# Mutating a nanobody against a Celeribacter monooxygenase

The target is antibiotic biosynthesis monooxygenase from Celeribacter.

Target sequence: MNIQMIETVIFQLAEGATETDLAARAQDLEAYFLTFPGYLGRALYKREDGNWVDQISWADQATMEACDAGFRDHPAAAPYMALVKPESVIMHRTPPIFAKAADLEAA

Starting nanobody, numbered sequentially rather than by an antibody scheme: QLQLVESGGGLVQAGGSLRLSCTASGSTGDSGWFRQGPGKEREFVAYILDFIDYPYYADSVKGRFTISRDNAKNTLYLQMNSLKSEDTAVYYCAADDRANPELEVWGKGTRVTVSS

This is the structural model for those sequences.
């Protein structure tokens, strides 16, 4: 499938939140994303400035929007979002002008 | 450039209600309400994440305040119920520009005074 949308969420951790908790809650939320056939991949990482980035690749805009619309009602959402400092969140949703995925199984 | 205008502040008795509005000159992303009481630092009140429609509230206002928005009107709302004297503050609207969400814009504020 071709990547048609990149969703990038940049944020700071809430006071008292840890990287270990964030990783665990991100894994819990993965089951929700996997229910969407247009979910192509995800990376959650910390930048050198200390901000976190949750970056998601989508096969199409409609699948991304459906996932976003149902997110708040999924039981894994609230525990994940409790680790996020809300006013720090920056979201980008944009089509890439170039996107390629290497065949990781060939490694 | 994005501009925000708050309205709906005023004088209200304790236990009363007010609804604040924040009208944007263009499309907004994530947005919320902050307040600054007399002699206090500005504090978080409520925030809503755009695409997932996910609201947050400060513990001091949970169950009493409701954030909402009408994207067709570029307007953010704060419904404030069961008001207390400690809610007295200047309330500020803040929003990200939807086209450039790293740019955050603030309104000039609207004053809320809660009398006993």
């Amino acid at each position: 499938m071709n990547i048609q949308m990149i969703e990038t969420v940049i944020f700071q951790l809430a006071e008292g939140a840890t990287e270990t908790d964030l990783a665990a809650r991100a894994q819990d939320l993965e089951a929700y994303f996997l229910t969407f056939p247009g979910y192509l991949g995800r990376a959650l990482y910390k930048r050198e400035d200390g901000n976190w980035v949750d970056q998601i690749s989508w096969a199409d805009q409609a699948t991304m929007e459906a996932c976003d619309a149902g997110f708040r009602d999924h039981p894994a959402a609230a525990p994940y979002m409790a680790l996020v400092k809300p006013e720090s969140v920056i979201m980008h949703r944009t089509p890439p002008i170039f996107a390629k995925a290497a065949d990781l199984e060939a490694a | 450039q994005l501009q925000l205008v708050e309205s709906g502040g005023g004088l209200v008795q304790a236990g009363g209600s007010l609804r604040l509005s924040c009208t944007a000159s263009g499309s907004t992303g994530d947005s919320g309400w902050f307040r600054q009481g007399p002699g206090k630092e500005r504090e978080f009140v409520a925030y809503i994440l755009d695409f997932i429609d996910y609201p947050y509230y400060a513990d001091s206002v949970k169950g009493r305040f409701t954030i909402s928005r009408d994207n067709a009107k570029n307007t953010l709302y704060l419904q404030m119920n069961s008001l207390k004297s400690e809610d007295t503050a200047v309330y500020y609207c803040a929003a990200d520009d939807r086209a450039n969400p790293e740019l955050e814009v603030w309104g000039k504020g609207t004053r809320v005074t809660v009398s006993s």

Nothing here is measured experimentally; all structures and binding effects are computational predictions.

## Step 1: Pro55Asp

Q: Is the Pro55Asp variant predicted to bind less well than the starting design?

A: No, comparable binding is predicted, so the start remains the current lead. Aspartate gives up proline's packing against target Arg72, while binder Glu102 gains a hydrogen bond to target His92.

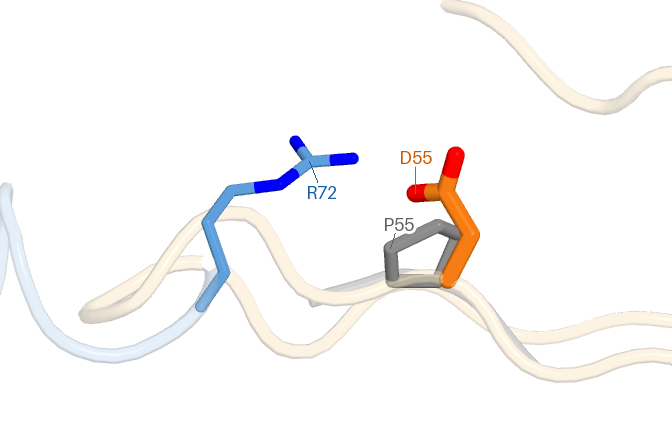
Pro55Asp beside target Arg72, with the old side chain gray, the new one orange and target residues blue. Only one of the repeated predictions is pictured each time, with dashes for its possible hydrogen bonds; the text counts only contacts that most of the models share.

## Step 2: Tyr47Ile

Q: Is Tyr47Ile predicted to be a stronger binder than the current lead, or a weaker one?

A: A stronger one is predicted, and it becomes the lead. Both side chains lie against target Pro86 and Glu87, and binder Phe34 loses contact with that glutamate. The contacts alone do not explain the gain.

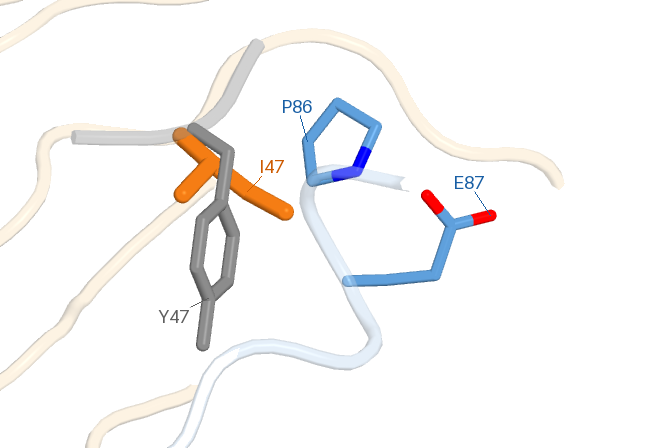
Tyr47Ile with target Pro86 and Glu87.

## Step 3: Asp50Ser/Asp96Thr

Q: I only have budget for predicted gains in binding. Does Asp50Ser/Asp96Thr qualify?

A: It doesn't; predicted binding is flat. Binder Asp50 and Asp96 merely graze target Met91 and Val89, respectively, and neither replacement makes a lasting contact. Binder Arg98 ends up near the similarly charged target Arg93.

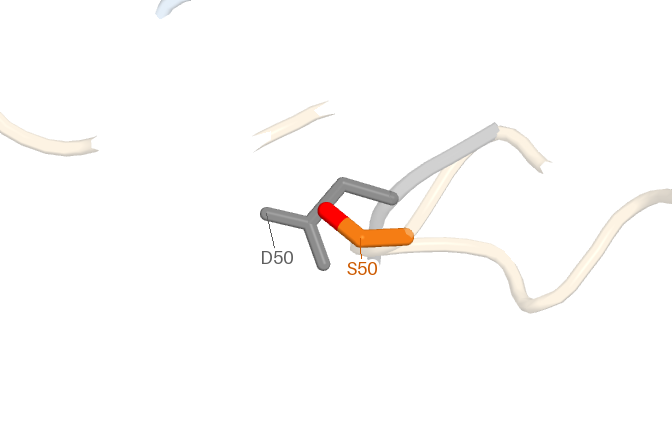
Asp50Ser, with no target residue near enough to draw.

## Step 4: Ile47Val

Q: Is the Ile47Val variant expected to bind less well than the current lead?

A: Yes, weaker binding is expected. Valine, one carbon smaller, still meets target Pro86 but no longer reaches Glu87, suggesting that isoleucine's extra length is useful.

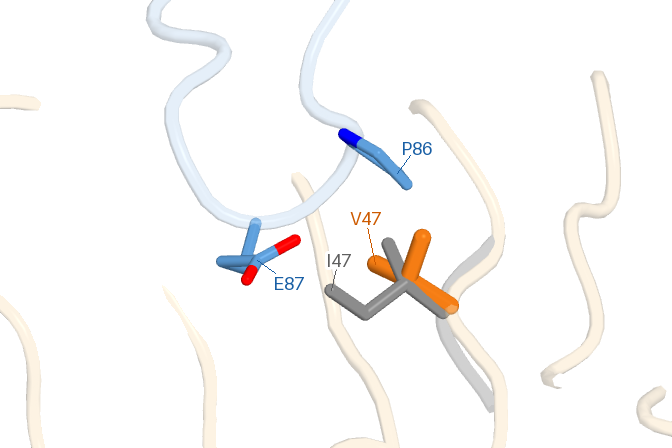
Ile47Val with target Pro86 and Glu87.

## Step 5: Leu49Met/Tyr54Met

Q: Which better describes Leu49Met/Tyr54Met as modelled: stronger than the current lead, or weaker?

A: It is modelled as far weaker. Leu49 touches only target Val89, whereas Met49 also reaches Met81 and Pro86. Met54 keeps target Arg72 but trades Met81 for Phe71. Binder Phe44 gains target Glu87, but binder Pro55 leaves Arg72 and binder Tyr56 loses its hydrogen bond to the Met81 backbone. Neither mutation can be blamed alone.

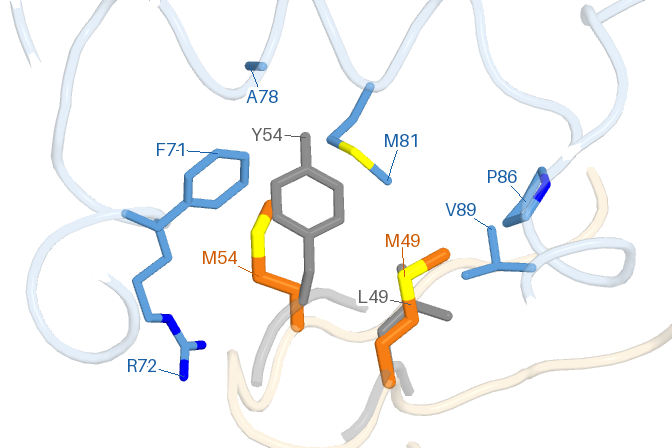
Leu49Met/Tyr54Met with target Phe71, Arg72, Met81, Pro86 and Val89.

## Step 6: Leu49Tyr

Q: If only predicted improvements earn funding, does Leu49Tyr qualify?

A: It doesn't; predicted binding falls sharply. Tyrosine keeps target Val89, adds Met81 and Pro86, and hydrogen-bonds to the Pro86 backbone. Binder Ile47, however, loses target Glu87, so the bulky ring may disturb the neighboring fit.

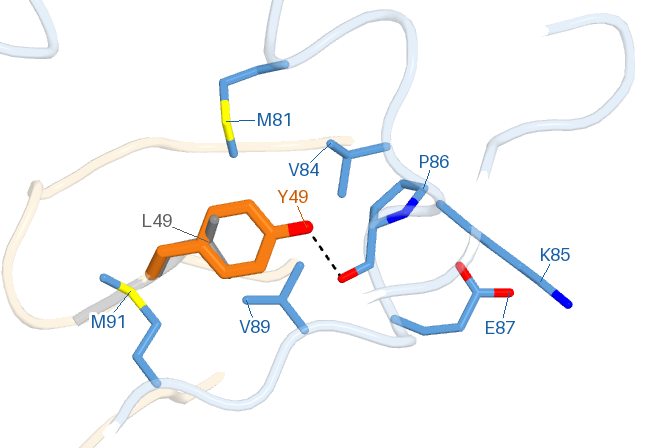
Leu49Tyr with target Met81, Pro86, Glu87 and Val89.

## Step 7: Tyr54Leu/Pro55Asp

Q: Is weaker binding predicted for Tyr54Leu/Pro55Asp than for the current lead?

A: No, similar binding is predicted. Leu54 keeps target Arg72 and swaps Met81 for Phe71, while Asp55 disengages. Binder Tyr56 loses its hydrogen bond, and binder Phe34 and Phe44 gain target Glu87. Much of this echoes step 5, hinting that Met49 is the costly change there.

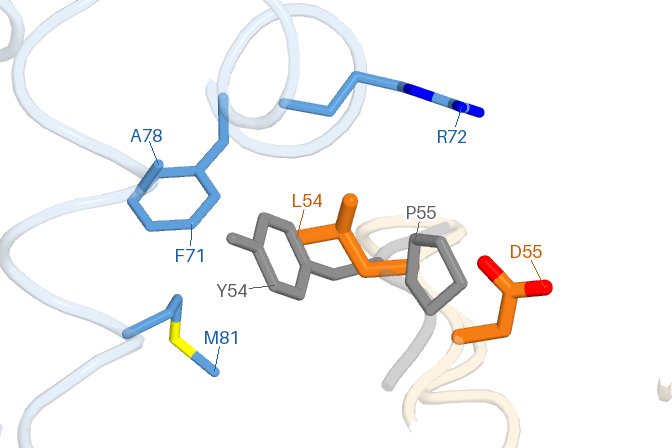
Tyr54Leu/Pro55Asp with target Phe71, Arg72, Ala78 and Met81.

## Step 8: Phe51Arg

Q: Is Phe51Arg computed to be stronger or weaker than the current lead?

A: Computed binding is much weaker. Arginine still rests against target Met91 and Arg93, but its positive charge probably repels the latter. Binder Ile47 also loses target Glu87.

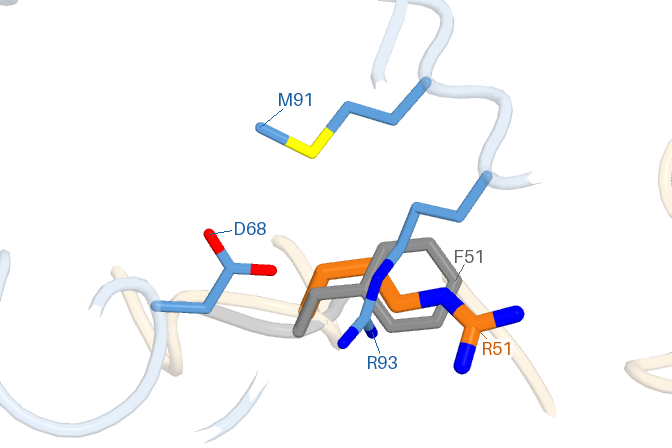
Phe51Arg with target Asp68, Met91 and Arg93.

## Step 9: Asp30Leu/Tyr56Leu

Q: My budget covers only expected improvements. Does Asp30Leu/Tyr56Leu make the cut?

A: No; expected binding goes down. Asp30 brushes target Val89, Ile90 and Met91, and Leu30 only Val89. Leu56 retains target Met81 and Pro86 but lacks tyrosine's hydrogen-bonding hydroxyl. Binder Phe44 replaces Ile47 against target Glu87, and binder Tyr54 gains target Phe71. Either mutation could be responsible.

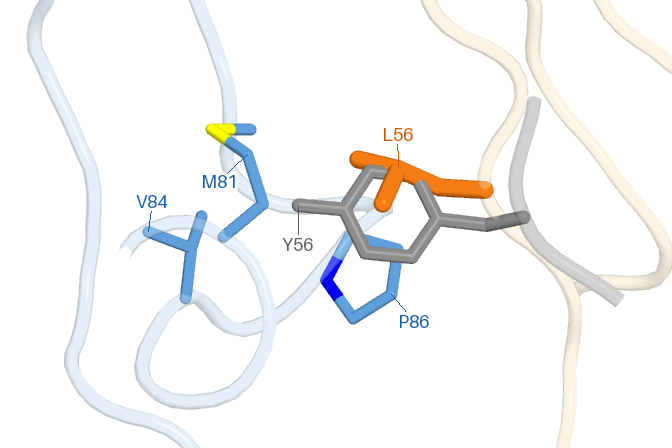
Tyr56Leu with target Met81, Val84 and Pro86.

## Step 10: Asp30Asn

Q: Is the Asp30Asn variant expected to bind less well than the current lead?

A: No; better binding is expected, and Asn30 joins Ile47 in the lead. Glancing contacts give way to a hydrogen bond with the target's Val89 backbone. Asparagine's amide can donate a hydrogen bond where a charged aspartate cannot, which plausibly explains the gain.

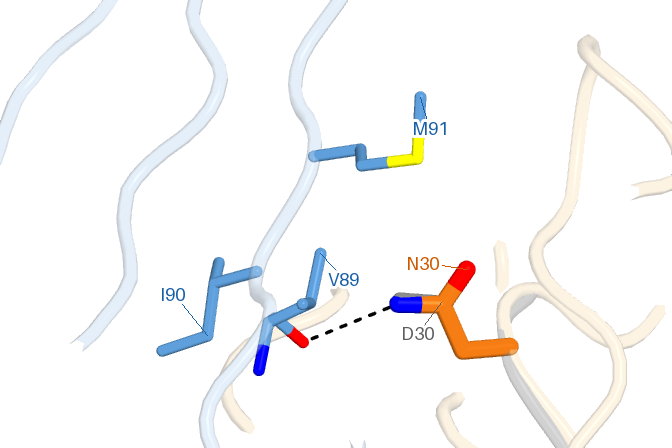
Asp30Asn with target Val89, Ile90 and Met91.

## Step 11: Asp53Gly

Q: Which prediction fits Asp53Gly: stronger than the current lead, or weaker?

A: Neither; it is predicted to bind equivalently. The salt bridge to target Arg72 disappears, but the hydrogen bond from the binder's backbone survives, so the charge seems dispensable. Binder Phe51 also loses a contact that it makes with target Asp68 in the current lead.

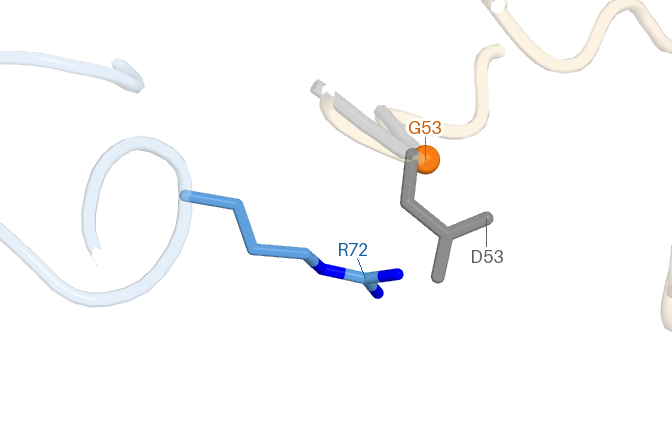
Asp53Gly with target Arg72.

## Step 12: Pro55Gln

Q: I can afford only predicted gains. Does Pro55Gln qualify?

A: It doesn't; predicted binding stays level. Glutamine only skims target Arg72, again suggesting that proline's packing matters little. Binder Ile52 gains target Met91, while binder Phe51 loses target Asp68.

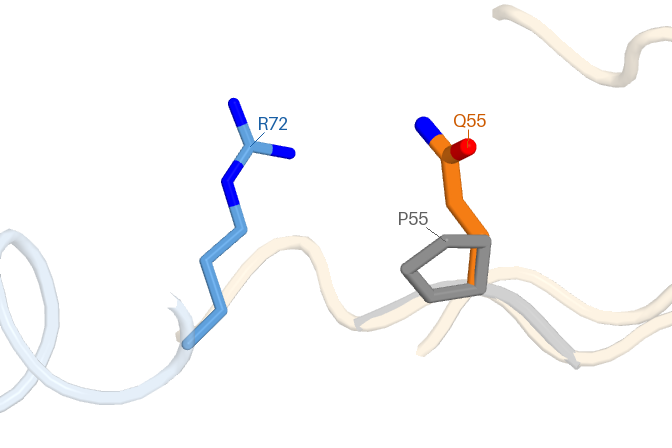
Pro55Gln with target Arg72.

## Step 13: Phe51Asp/Asp53Gln

Q: Is the Phe51Asp/Asp53Gln variant predicted to bind less well than the current lead?

A: Yes, weaker binding is predicted. Asp51 forms a salt bridge with target Arg93 but gives up packing against Asp68 and Met91. Gln53 keeps only the backbone hydrogen bond to target Arg72. Since step 11 tolerates that loss of charge, the missing ring is the likelier cause.

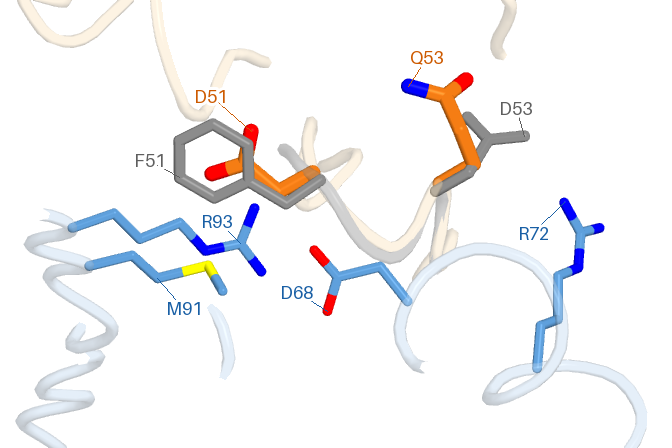
Phe51Asp/Asp53Gln with target Asp68, Arg72, Met91 and Arg93.

## Step 14: Asp53Trp/Tyr56Leu

Q: Is Asp53Trp/Tyr56Leu modelled as stronger or weaker than the current lead?

A: It is modelled as weaker. Trp53 keeps the backbone hydrogen bond to target Arg72 without the salt bridge, and Leu56 loses the hydrogen bond to target Met81. Binder Phe44, Ile47 and Tyr54 change contacts as in step 9, which points toward the shared Tyr56Leu without isolating it.

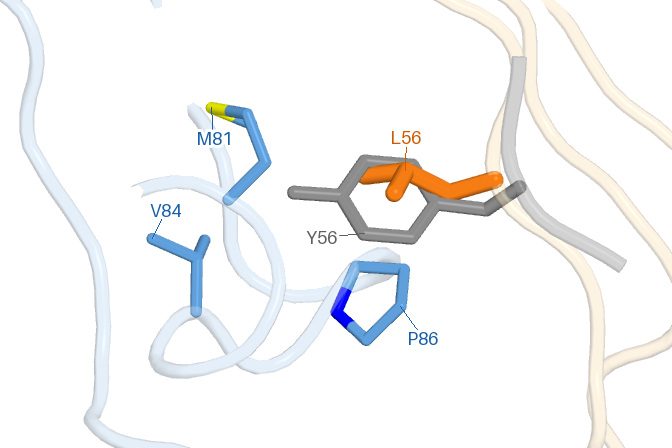
Tyr56Leu with target Met81, Val84 and Pro86.

## Step 15: Leu49Tyr

Q: With Asn30 in place, does Leu49Tyr fit a budget reserved for predicted gains?

A: It doesn't; predicted binding drops. Tyrosine reaches beyond target Val89 to Met81 and Met91 and hydrogen-bonds to the Pro86 backbone. Binder Ile52 and Tyr54 gain contacts, but binder Ile47, Phe51 and Tyr56 lose, respectively, target Glu87, Asp68 and the Met81 hydrogen bond. Crowding is again plausible.

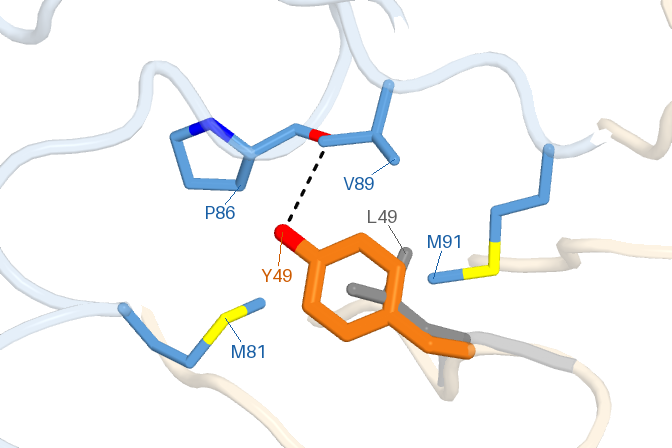
Leu49Tyr with target Met81, Pro86, Val89 and Met91.

## Step 16: Tyr56Trp

Q: Is the Tyr56Trp variant expected to bind less well than the current lead?

A: Yes, weaker binding is expected. Tryptophan preserves tyrosine's packing and the hydrogen bond to target Met81, and adds Val84. Binder Leu49 and Ile52 gain target Met91, while binder Phe51 loses target Asp68. These contacts offer no clear reason for the decline.

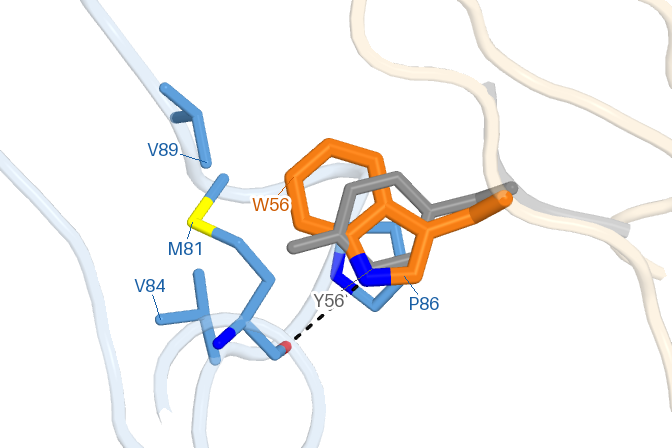
Tyr56Trp with target Met81, Val84, Pro86 and Val89.

## Step 17: Phe51Tyr/Asp96Arg

Q: Is Phe51Tyr/Asp96Arg predicted to be stronger or weaker than the current lead?

A: It is predicted to be stronger, and both mutations are kept. Tyr51 holds target Met91 and Arg93 but loses Asp68. Where Asp96 hardly reaches the target, the longer Arg96 hydrogen-bonds to the backbones of target Glu87 and Val89 and lies against Ile90. Binder Glu102 gains a hydrogen bond to target His92, and binder Asp53 loses its salt bridge. Arginine's new contacts may help, but neither mutation is tested alone.

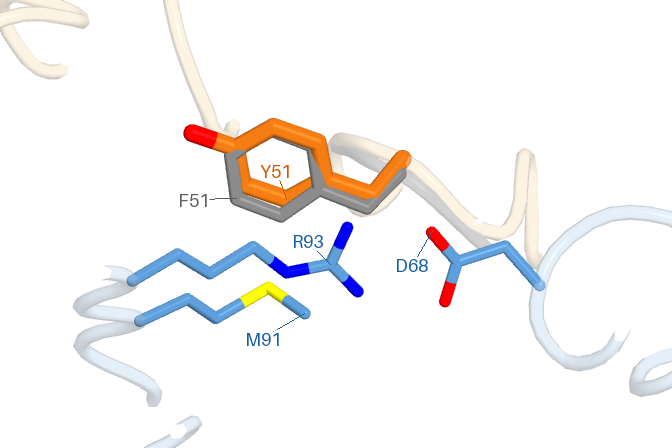
Phe51Tyr with target Asp68, Met91 and Arg93.

## Asp30Asn/Tyr47Ile/Phe51Tyr/Asp96Arg

The best design carries these four mutations. It is predicted to bind far better than the start, with a confidently modelled interface.

Final sequence: QLQLVESGGGLVQAGGSLRLSCTASGSTGNSGWFRQGPGKEREFVAIILDYIDYPYYADSVKGRFTISRDNAKNTLYLQMNSLKSEDTAVYYCAARDRANPELEVWGKGTRVTVSS

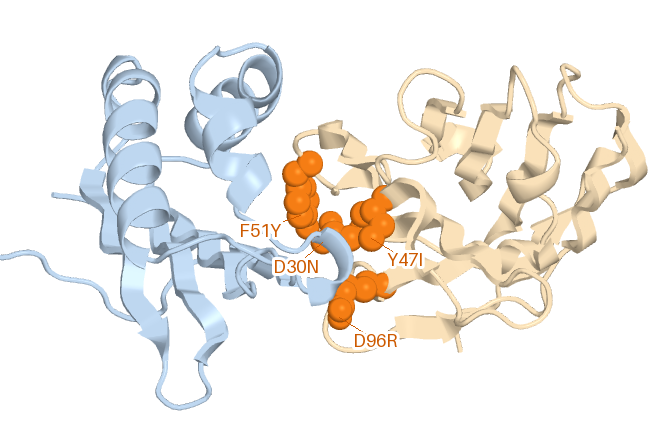
The final complex, with the target pale blue, the binder pale orange and side chains that differ from the start as orange spheres.

## What this target wants from a binder

The predictions favor hydrogen-bond donors facing the target's backbone around Glu87 and Val89: asparagine at binder position 30 and, with Tyr51 alongside, arginine at 96. Binder Pro101 and Glu102 cover the adjoining target Ile90 and His92, while binder Phe44 meets target Pro86 and binder Ile52 meets target Asp68 and Phe71, though these four are never varied.

For packing, the predictions favor isoleucine at binder position 47 against target Pro86 and Glu87, leucine at 49 against target Val89, an aromatic ring at 51 across target Met91 and Arg93, and tyrosine at 56 against target Met81 and Pro86. Binder positions 53 to 55, around target Arg72, appear more forgiving.

The predictions disfavor valine at 47, tyrosine and probably methionine at 49, charged replacements for the ring at 51, and tryptophan and probably leucine at 56. Extra contacts from a larger side chain do not by themselves mean better predicted binding.